# Redesigning an antibody Fv against a DUF7352 protein

The target was a DUF7352 domain-containing protein from Listeriaceae: MNWKIYKYELEIKDSQTIDVPAESVVLSIKNQHEKPVLYVLSDLDCERKGYIRIECRGTGHPCTGTEPFEIVETVLLDDGNLVFHFFTHRMPIPYRQSIS

The starting binder was an antibody Fv: VH: QVQLQQSGAELVRPGTSVKVSCKASGYLFQLRYMEWIKQRPGQGLEWIGVINIRNDTINYNEKFRVKATLTADKSSSTAYMQLSSLTSDDSAVYFCARGNFFYWGQGTLVTVSA VL: DIVMTQAAPSVPVTPGESVSISCRSSKSLDESYGETFLFWFLQRPGQSPQVLIYRVTDRDSGVPDRFSGSGSGTAFTLRISRVEAEDVGVYYCMQGTYYPVTFGSGTRLEIK

Predicted complex (target, then binder):
Amino acid sequence: MNWKIYKYELEIKDSQTIDVPAESVVLSIKNQHEKPVLYVLSDLDCERKGYIRIECRGTGHPCTGTEPFEIVETVLLDDGNLVFHFFTHRMPIPYRQSIS
Amino acid sequence: QVQLQQSGAELVRPGTSVKVSCKASGYLFQLRYMEWIKQRPGQGLEWIGVINIRNDTINYNEKFRVKATLTADKSSSTAYMQLSSLTSDDSAVYFCARGNFFYWGQGTLVTVSA
Amino acid sequence: DIVMTQAAPSVPVTPGESVSISCRSSKSLDESYGETFLFWFLQRPGQSPQVLIYRVTDRDSGVPDRFSGSGSGTAFTLRISRVEAEDVGVYYCMQGTYYPVTFGSGTRLEIK
């Protein structure tokens, strides 16, 4: 196994995707130098392409469009004055929707 | 290297249950998904469902919601599928596959015979 | 459920010829995230299915470049140029965009 941890700075917006190897696993989202940073475990031997979908919502706001998710991380910015909740959908096939 | 080793063939009677195992190695089992697929002779492939092992959530194909129960044991890196109230329609090869379908177990033949 | 239709149950080919295998979905597989989870598998006799193509067009590691995938919406094609004896088996398409995951009925490639 040839795995490495990568980091990706996230934007503060409702939806975004991060291109990653298909076998990647989200570890966490943390505040680093006042930016939300996504940490991803990736297999360096994996040539397959995938992505991670990330949804962001503020406290008290509707959470529509955040499901299905695997990890929810709350990030405090500006000494706690800004609070953002990040929802990730971690899959080797990044996303599946229910039709029923 | 990623390997999925399934339990051996089962010959069982109608009305009983069977539990198929899928032992994983070569990756972080607890952080991934496991898919289960049925293949009857001459009838192609049917998706049974998926278990997210990290958080223990399960999505079943509605067709199999009553028939199949998916579980996993993190300590032994083993996923399980139990089939209940067996009938001849359940006779098939059953595969486990890791949640991106790039790695498949070798299949487990289940034969339901009166 | 999304029905995946492979209209041809078998395709006989002469070695060295090219062949296309079609797959249609009962609903558009295009979705808002810019990816379509349309896979092609080969199942050789007595073996588990193996991925050839993922995300409509991307070849899996070790798959020869004579295999190519194309399509969008509801219509998808696997093209095999210069067919070889090792290509014998059943080809399945699969969509993973919507639950439940569904497979096509399969197309058997037979060398003649």
């Amino acid at each position: 196994m040839n795995w490495k941890i990568y980091k990706y700075e996230l934007e503060i917006k409702d939806s975004q995707t991060i291109d990653v190897p298909a076998e990647s696993v989200v570890l966490s989202i943390k505040n680093q130098h006042e930016k939300p940073v996504l940490y991803v475990l990736s297999d360096l031997d994996c040539e397959r392409k995938g992505y991670i979908r990330i949804e962001c919502r503020g406290t008290g706001h509707p959470c529509t469009g955040t499901e299905p998710f695997e990890i929810v991380e709350t990030v405090l910015l500006d000494d706690g004055n800004l609070v953002f909740h990040f929802f990730t959908h971690r899959m080797p096939i990044p996303y599946r929707q229910s039709i029923s | 290297q990623v390997q999925l080793q399934q339990s051996g063939a089962e010959l069982v009677r109608p009305g009983t249950s069977v539990k198929v195992s899928c032992k994983a190695s070569g990756y972080l089992f607890q952080l991934r998904y496991m898919e289960w697929i049925k293949q009857r002779p001459g009838q192609g492939l049917e998706w049974i469902g998926v278990i997210n092992i990290r958080n223990d959530t399960i999505n079943y194909n509605e067709k199999f919601r009553v028939k199949a129960t998916l579980t996993a044991d993190k300590s032994s890196s083993t996923a399980y599928m139990q089939l209940s109230s067996l009938t001849s329609d359940d006779s098939a090869v059953y595969f486990c596959a890791r949640g991106n379908f790039f790695y498949w177990g070798q299949g487990t033949l289940v034969t339901v015979s009166a | 459920d999304i029905v995946m239709t492979q209209a041809a149950p078998s395709v006989p080919v002469t070695p060295g010829e090219s062949v296309s295998i079609s797959c249609r979905s009962s609903k558009s597989l295009d979705e808002s995230y810019g990816e379509t989870f349309l896979f092609w598998f080969l199942q050789r006799p007595g073996q588990s299915p193996q991925v050839l193509i993922y995300r409509v067009t991307d070849r899996d590691s070790g798959v020869p470049d004579r295999f190519s995938g194309s399509g969008s919406g509801t219509a998808f094609t696997l093209r095999i140029s210069r067919v070889e004896a090792e290509d014998v088996g059943v080809y399945y398409c699969m969509q993973g965009t919507y639950y439940p995951v569904t497979f096509g009925s399969g197309t058997r490639l037979e060398i003649k």

Binder residues carry a VH or VL label and are numbered sequentially along each chain; unlabelled residues are the target's. None of these binders was made or tested, so all structures and outcomes are predictions.

In the starting model, VH met the acidic Glu23 and Glu70 and the hydrophobic Val25 and Met91. VL lay against Arg48, Lys49, Tyr51 and the target's C-terminal tail. Each mutant was built on the best design so far, called the baseline.

## VH Gly26→Leu/Tyr27→Met

Both original CDR-H1 residues only grazed Met1. Set against the baseline, the mutant was predicted to bind about equally well, and it was dropped. The pose shifted and VH Met27 rested on Met1 and Trp3, but VL lost its contacts with Ile99, perhaps cancelling any gain.

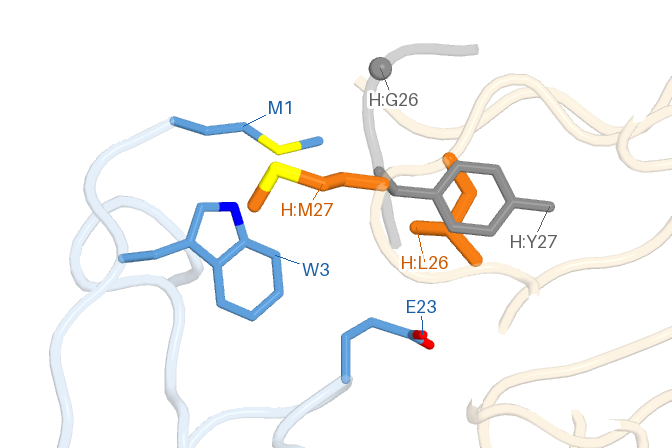
VH Gly26→Leu/Tyr27→Met near Met1, Trp3 and Glu23, with old side chains gray, new ones orange and target residues blue. Each close-up shows one of several predicted models, with close polar atoms joined by dashes; some don't hold up in repeat predictions, and the text doesn't count them.

## VH Arg32→Phe/Gly99→Leu

VH Arg32 formed a salt bridge with Glu23 and hydrogen-bonded to its backbone, while VH Gly99 in CDR-H3 had no lasting contact. Placed in the baseline, the pair shifted predicted binding favorably and was carried forward.

VH Phe32 packed against Trp3 and Val25, and VH Leu99 against Ala22 and Glu23. Burying this nonpolar surface probably outweighed the lost salt bridge, though neither substitution can be credited alone.

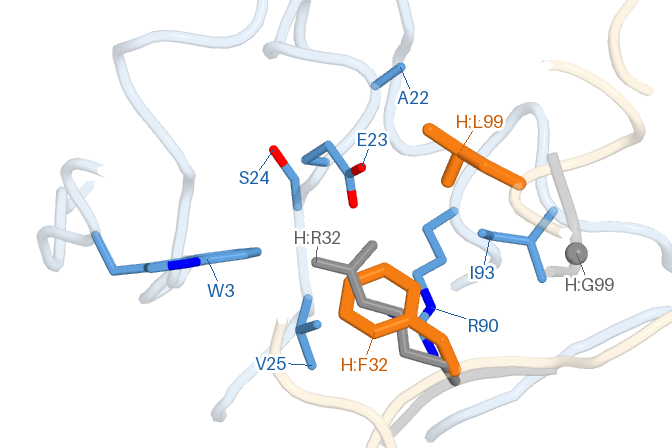
VH Arg32→Phe/Gly99→Leu with Trp3, Ala22, Glu23 and Val25.

## VL Tyr33→Lys/Tyr99→Ala

VL Tyr33 leaned on Arg53, and VL Tyr99 hydrogen-bonded to the Pro94 backbone. In the model, the substitutions seemed neutral for binding, so the baseline stood. VL Lys33 only brushed Arg96, while VL Ala99 made a backbone hydrogen bond to Pro94 and touched Tyr95. Neither tyrosine appeared essential at this stage.

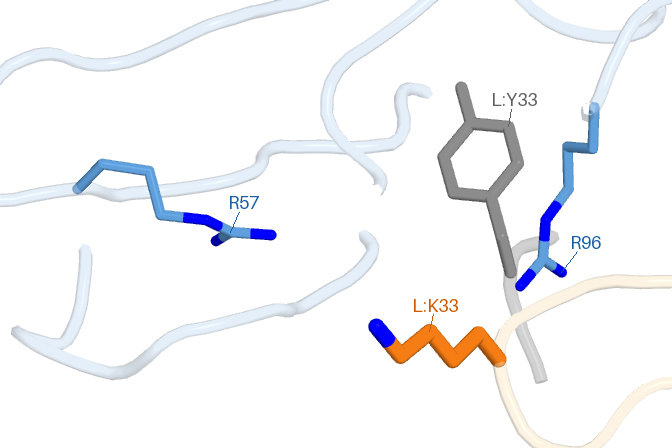
VL Tyr33→Lys near Arg57 and Arg96, with the old binder overlaid on the new pose.

## VH Phe32→Tyr/VL Tyr99→Asp

VH Phe32 sat on Trp3 and Val25, and VL Tyr99 held the Pro94 backbone. Checked in silico, this looked like a large downgrade and was discarded.

In a shifted pose, VH Tyr32 kept its packing and added Met91 and a hydrogen bond to Glu23, while VL Asp99 paired with Arg96. VH Leu99 lost Ala22. Stripping water from the new polar groups may have cost more than their bonds returned.

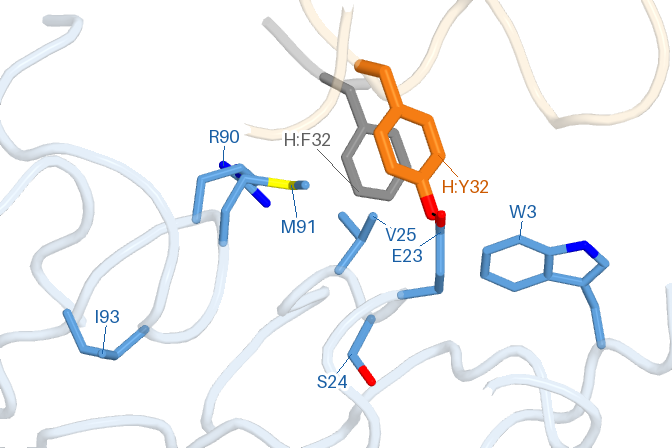
VH Phe32→Tyr among Trp3, Glu23, Val25 and Met91.

## VH Phe32→Val/VL Tyr54→Arg

VH Phe32 covered Trp3 and Val25, and the framework residue VL Tyr54 hydrogen-bonded to the Lys49 backbone. With these substitutions, affinity was expected to fall, and the baseline stayed. VL Arg54 preserved the hydrogen bond, but VH Val32 had no stable contact and the pose moved. Valine was probably too short to replace the ring.

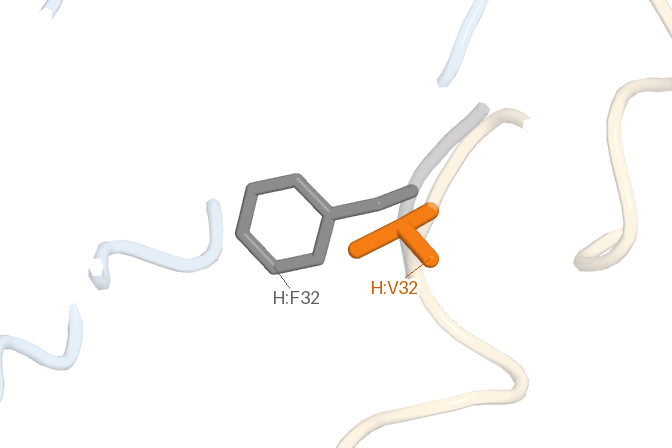
VH Phe32→Val, with the old binder overlaid on the new pose and no target residue near enough to draw.

## VH Thr57→Leu/VL Glu35→His

VH Thr57 in CDR-H2 had no regular partner, and VL Glu35 in CDR-L1 lay against Tyr51. Predicted binding improved, and this mutant became the baseline.

VH Leu57 settled on Phe69, joined by VH Tyr33 and VH Val50, while VH Asn52 hydrogen-bonded to the Phe69 backbone. VL His35 touched both Thr17 and Tyr51. The hydrophobic cluster around Phe69, the histidine's broader packing, or both could explain the gain.

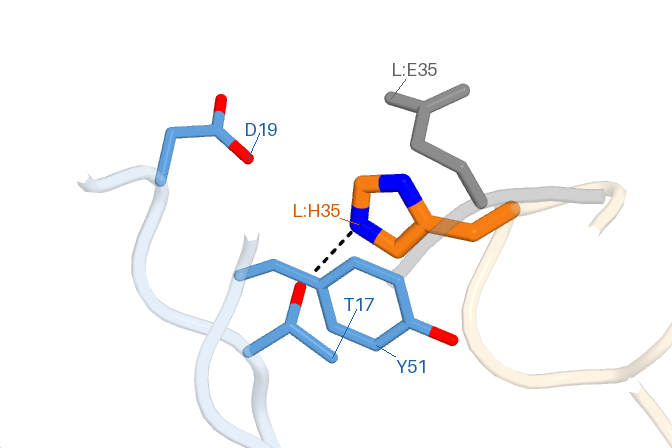
VL Glu35→His beside Thr17, Asp19 and Tyr51, with the old binder overlaid on the new pose.

## VL Ser32→Glu/Phe37→Asp

In CDR-L1, VL Ser32 made no lasting contact and VL Phe37 rested on Tyr51. Compared with the baseline, the mutant was predicted to bind tighter, so both substitutions were kept.

VL Asp37 still packed against Tyr51 and now hydrogen-bonded to it, which suggests that the tyrosine welcomed a polar partner. VL Glu32 found no partner, although a longer-range effect of its charge remains possible.

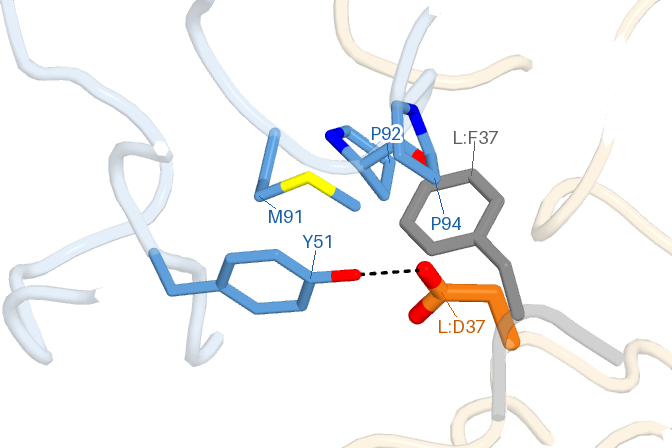
VL Phe37→Asp with Tyr51, Met91, Pro92 and Pro94.

## VH Ile58→Tyr/VL Glu32→Tyr

VH Ile58 skimmed Phe69, and VL Glu32 had no firm contact. Introducing the tyrosines shifted modelled binding unfavorably, and they were rejected. Neither engaged the target, so the contacts did not explain the loss.

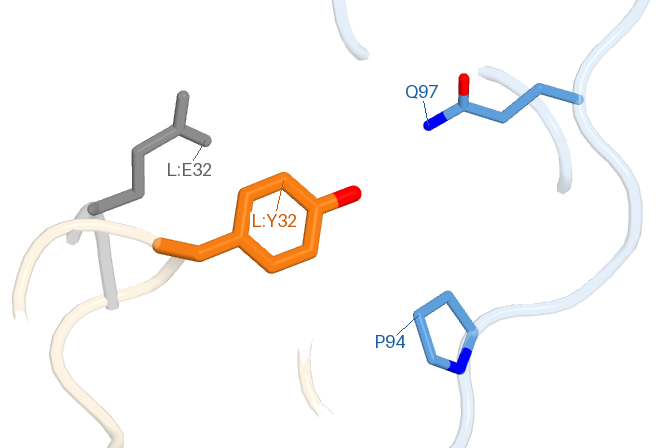
VL Glu32→Tyr near Pro94 and Gln97, with the old binder overlaid on the new pose.

## VH Tyr27→Trp/Leu28→Val

VH Tyr27 grazed Met1, and VH Leu28 packed against Trp3. The pair seemed to hurt predicted binding and was set aside. VH Trp27 gained a hold on Met1, but the shorter VH Val28 lost Trp3, probably the more valuable contact.

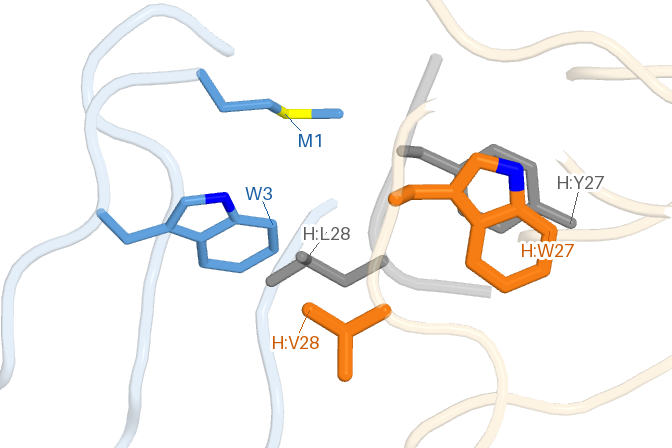
VH Tyr27→Trp/Leu28→Val beside Met1 and Trp3.

## VH Leu28→Met/Tyr33→Arg

VH Leu28 touched Trp3, while VH Tyr33 lay against Phe69 and Arg90. By computation this looked like a downgrade, and the baseline stood.

VH Met28 retained Trp3. VH Arg33 hydrogen-bonded to the Arg90 backbone but brought like charges together, and CDR-H2 lost packing and hydrogen bonds at Phe69. Repulsion and a loosened cluster were both plausible causes.

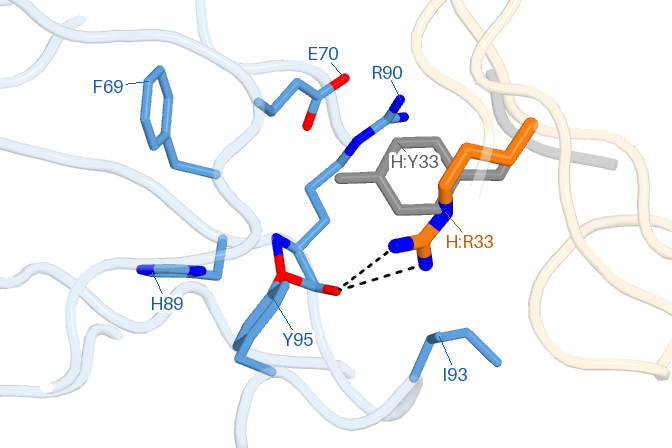
VH Tyr33→Arg near Phe69, Glu70 and Arg90.

## VH Tyr27→Phe/Phe102→Tyr

VH Tyr27 brushed Met1, and VH Phe102 in CDR-H3 leaned on Arg48. A binder carrying both substitutions was expected to lose affinity, so neither was kept.

VH Phe27 reached Trp3 and VH Tyr102 stayed on Arg48, yet VH Asn52, VH Asn55 and VH Leu57 lost their hold on Phe69. That distant loss may have mattered, though the local contacts did not explain it.

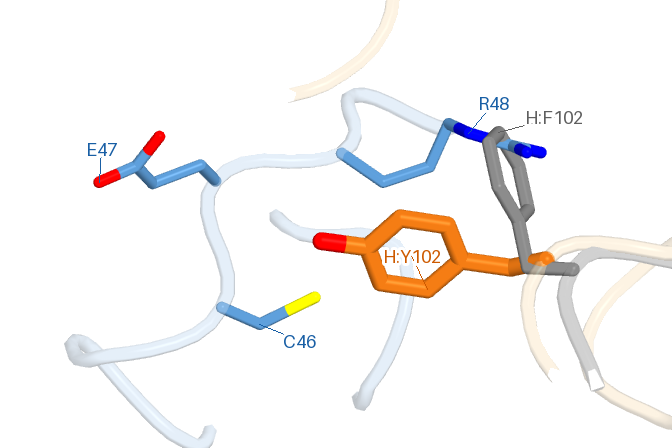
VH Phe102→Tyr with Cys46, Glu47 and Arg48.

## VH Tyr33→Val/VL Tyr98→Glu

VH Tyr33 contacted Phe69 and Arg90, whereas VL Tyr98 had no steady partner. Computed binding worsened, and the mutant was dropped. VH Val33 scarcely reached Arg90, and VL Glu98 only skimmed Pro94 and Arg96. CDR-H2 again lost contacts with Phe69, suggesting that the VH Tyr33 ring helped support that cluster.

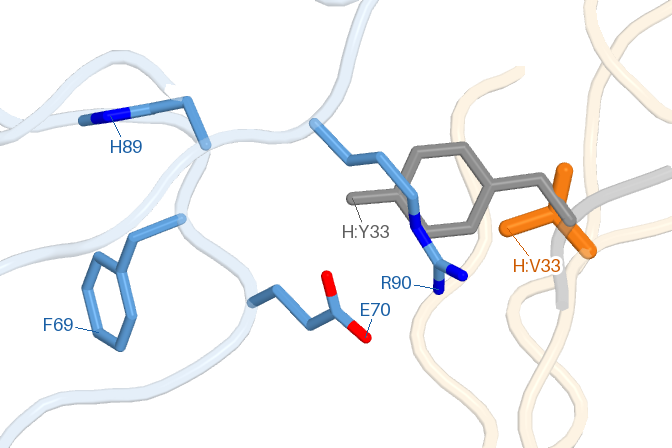
VH Tyr33→Val near Phe69, Glu70, His89 and Arg90.

## VL His35→Val/Gly96→Asp

VL His35 hydrogen-bonded to Asp19 and rested on Tyr51, and VL Gly96 in CDR-L3 lightly touched Pro92 and Ile93. Relative to the baseline, the mutant was predicted to bind far more weakly and was discarded.

VL Val35 kept Tyr51 but could not bond to Asp19. VL Asp96 met Pro94 and formed a salt bridge with Arg96, while the pose shifted and VH lost hydrogen bonds to Val26 and Phe69. Both the missing histidine and the added bulk and charge may have contributed.

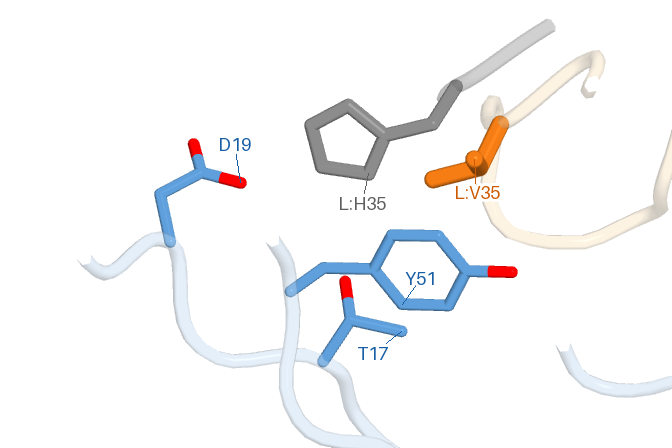
VL His35→Val beside Thr17, Asp19 and Tyr51.

## VH Phe102→Asp/VL Asp60→Trp

Both original residues held Arg48, VH Phe102 by packing and VL Asp60 by a salt bridge. In silico this looked like a severe downgrade, and the baseline stayed. No reliable pose emerged, so the new contacts were unknown. Disrupting both partners of Arg48 may have removed an anchor.

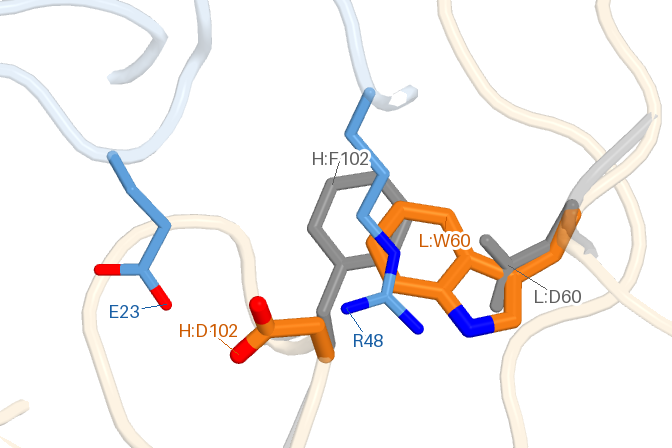
VH Phe102→Asp/VL Asp60→Trp near Glu23 and Arg48, with the mutant overlaid on the earlier design's pose.

## VH Tyr27→Ile/Leu31→Phe

VH Tyr27 grazed Met1, while VH Leu31 sat on Val25 and made a backbone hydrogen bond to Arg90. With this pair, affinity was expected to drop, and it was not kept.

VH Ile27 found no partner. VH Phe31 retained Val25 but lost the hydrogen bond, and neighboring VH Phe32 came off Val25, possibly crowded out by the new ring.

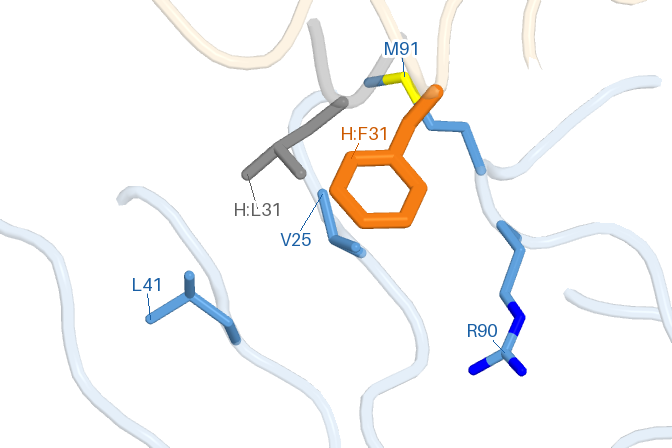
VH Leu31→Phe among Val25, Leu41, Arg90 and Met91.

## VH Ile58→Thr/VL Tyr99→Phe

VH Ile58 skimmed Phe69, and by now VL Tyr99 only brushed Pro94 and Tyr95. Predicted binding improved, making this the new baseline.

VH Thr58 remained peripheral, while VL Phe99 packed along Pro92, Ile93 and Pro94. Losing the hydroxyl probably let the ring settle on this nonpolar stretch, although the substitutions were not tried separately.

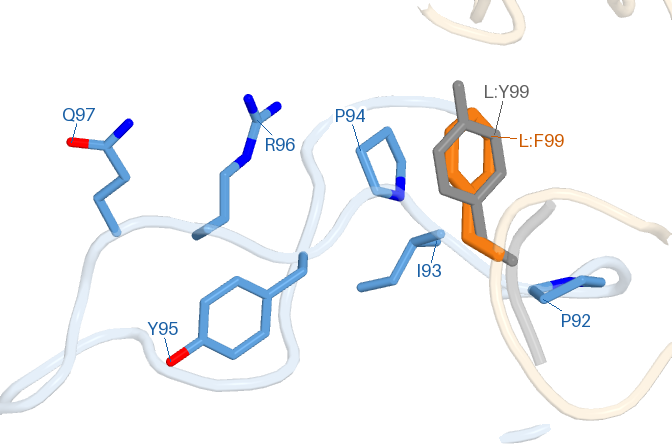
VL Tyr99→Phe alongside Pro92, Ile93, Pro94 and Tyr95.

## VH Asn52→Asp/Leu99→Ile

VH Asn52 touched Phe69 and hydrogen-bonded to its backbone, and VH Leu99 covered Ala22 and Glu23. Added to the baseline, these substitutions shifted predicted binding sharply for the worse and were rejected.

The pose moved, with VH Asp52 pairing with Arg90 but sitting near the like-charged Glu70, and VH Ile99 turning to Met91 and Ile93. Aspartate lacks asparagine's hydrogen-bond donor and isoleucine branches earlier than leucine; either could have spoiled the fit.

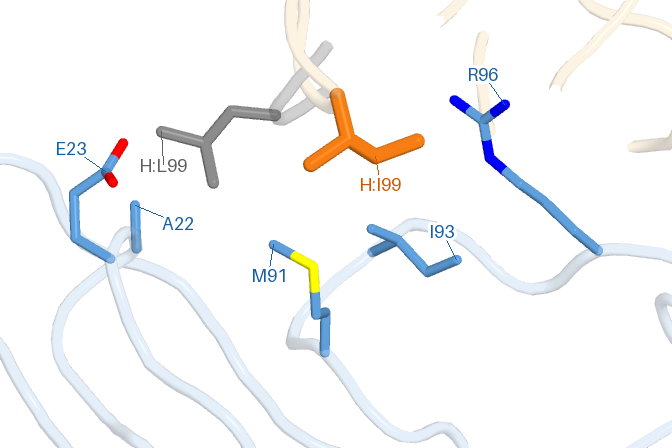
VH Leu99→Ile with Ala22, Glu23, Met91 and Ile93.

## VL His35→Tyr/Phe99→Asp

VL His35 hydrogen-bonded to Thr17 and Asp19 and packed against Thr17 and Tyr51, while VL Phe99 covered Pro92 through Pro94. In the model the pair seemed to hurt binding, so the baseline stood.

VL Tyr35 kept those contacts except the Thr17 hydrogen bond. In a shifted pose, VL Asp99 moved to Arg96 and Gln97, probably because a carboxylate suited the nonpolar stretch poorly.

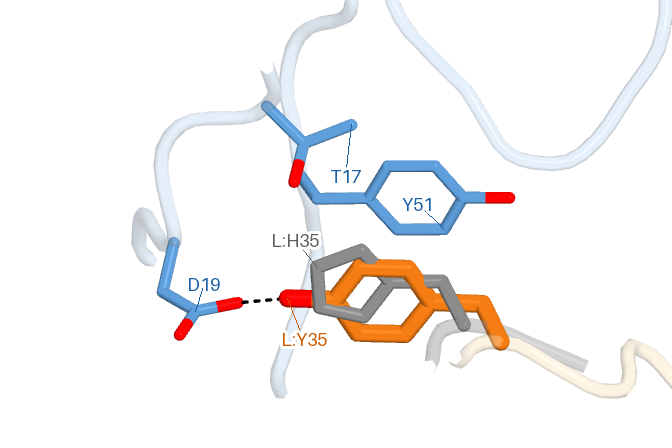
VL His35→Tyr beside Thr17, Asp19 and Tyr51.

## What this target wants from a binder

The best design combined VH Arg32→Phe/Thr57→Leu/Ile58→Thr/Gly99→Leu with VL Ser32→Glu/Glu35→His/Phe37→Asp/Tyr99→Phe. It was predicted to bind far better than the start, with a confidently modelled interface.

Its sequence was: VH: QVQLQQSGAELVRPGTSVKVSCKASGYLFQLFYMEWIKQRPGQGLEWIGVINIRNDLTNYNEKFRVKATLTADKSSSTAYMQLSSLTSDDSAVYFCARLNFFYWGQGTLVTVSA VL: DIVMTQAAPSVPVTPGESVSISCRSSKSLDEEYGHTDLFWFLQRPGQSPQVLIYRVTDRDSGVPDRFSGSGSGTAFTLRISRVEAEDVGVYYCMQGTYFPVTFGSGTRLEIK

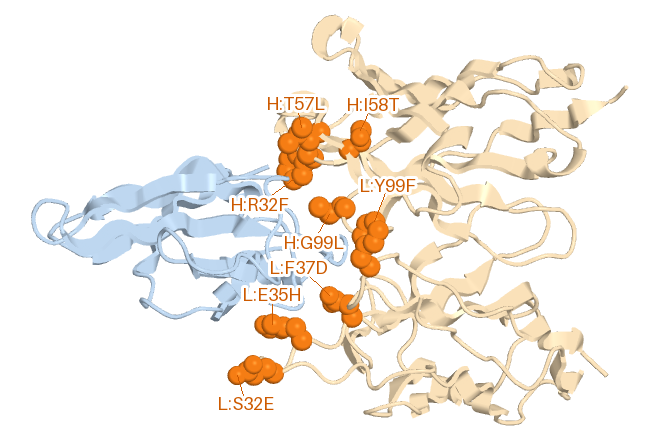
The final complex, with the target pale blue, the binder pale orange and side chains that differ from the start as orange spheres.

The predictions favored hydrophobic cover in three places. On the patch around Trp3, Ala22 and Val25, that meant phenylalanine at VH 32 and leucines at VH 28, 31 and 99. Around Phe69, it meant VH Tyr33, VH Val50 and VH Leu57, with VH Asn52 and VH Asn55 bonding to the target backbone. Along Pro92 through Pro94, it meant a nonpolar ring at VL 99.

Elsewhere they favored matched polar partners: VL His35 for Thr17 and Asp19, VL Asp37 for Tyr51, and VL Asp60 with VH Phe102 for Arg48. VH Arg98, never varied, formed a salt bridge with Glu23 in both the starting and final models.

The predictions argued against shrinking VH 28, 32 or 33 to valine, enlarging VH 31 to phenylalanine, putting charge at VH 33, VH 52, VL 96 or VL 99, and disturbing the partners of Arg48. New salt bridges to Arg96 came with shifted poses and much weaker predicted binding. Because substitutions always came in pairs, each single-position preference remains an inference.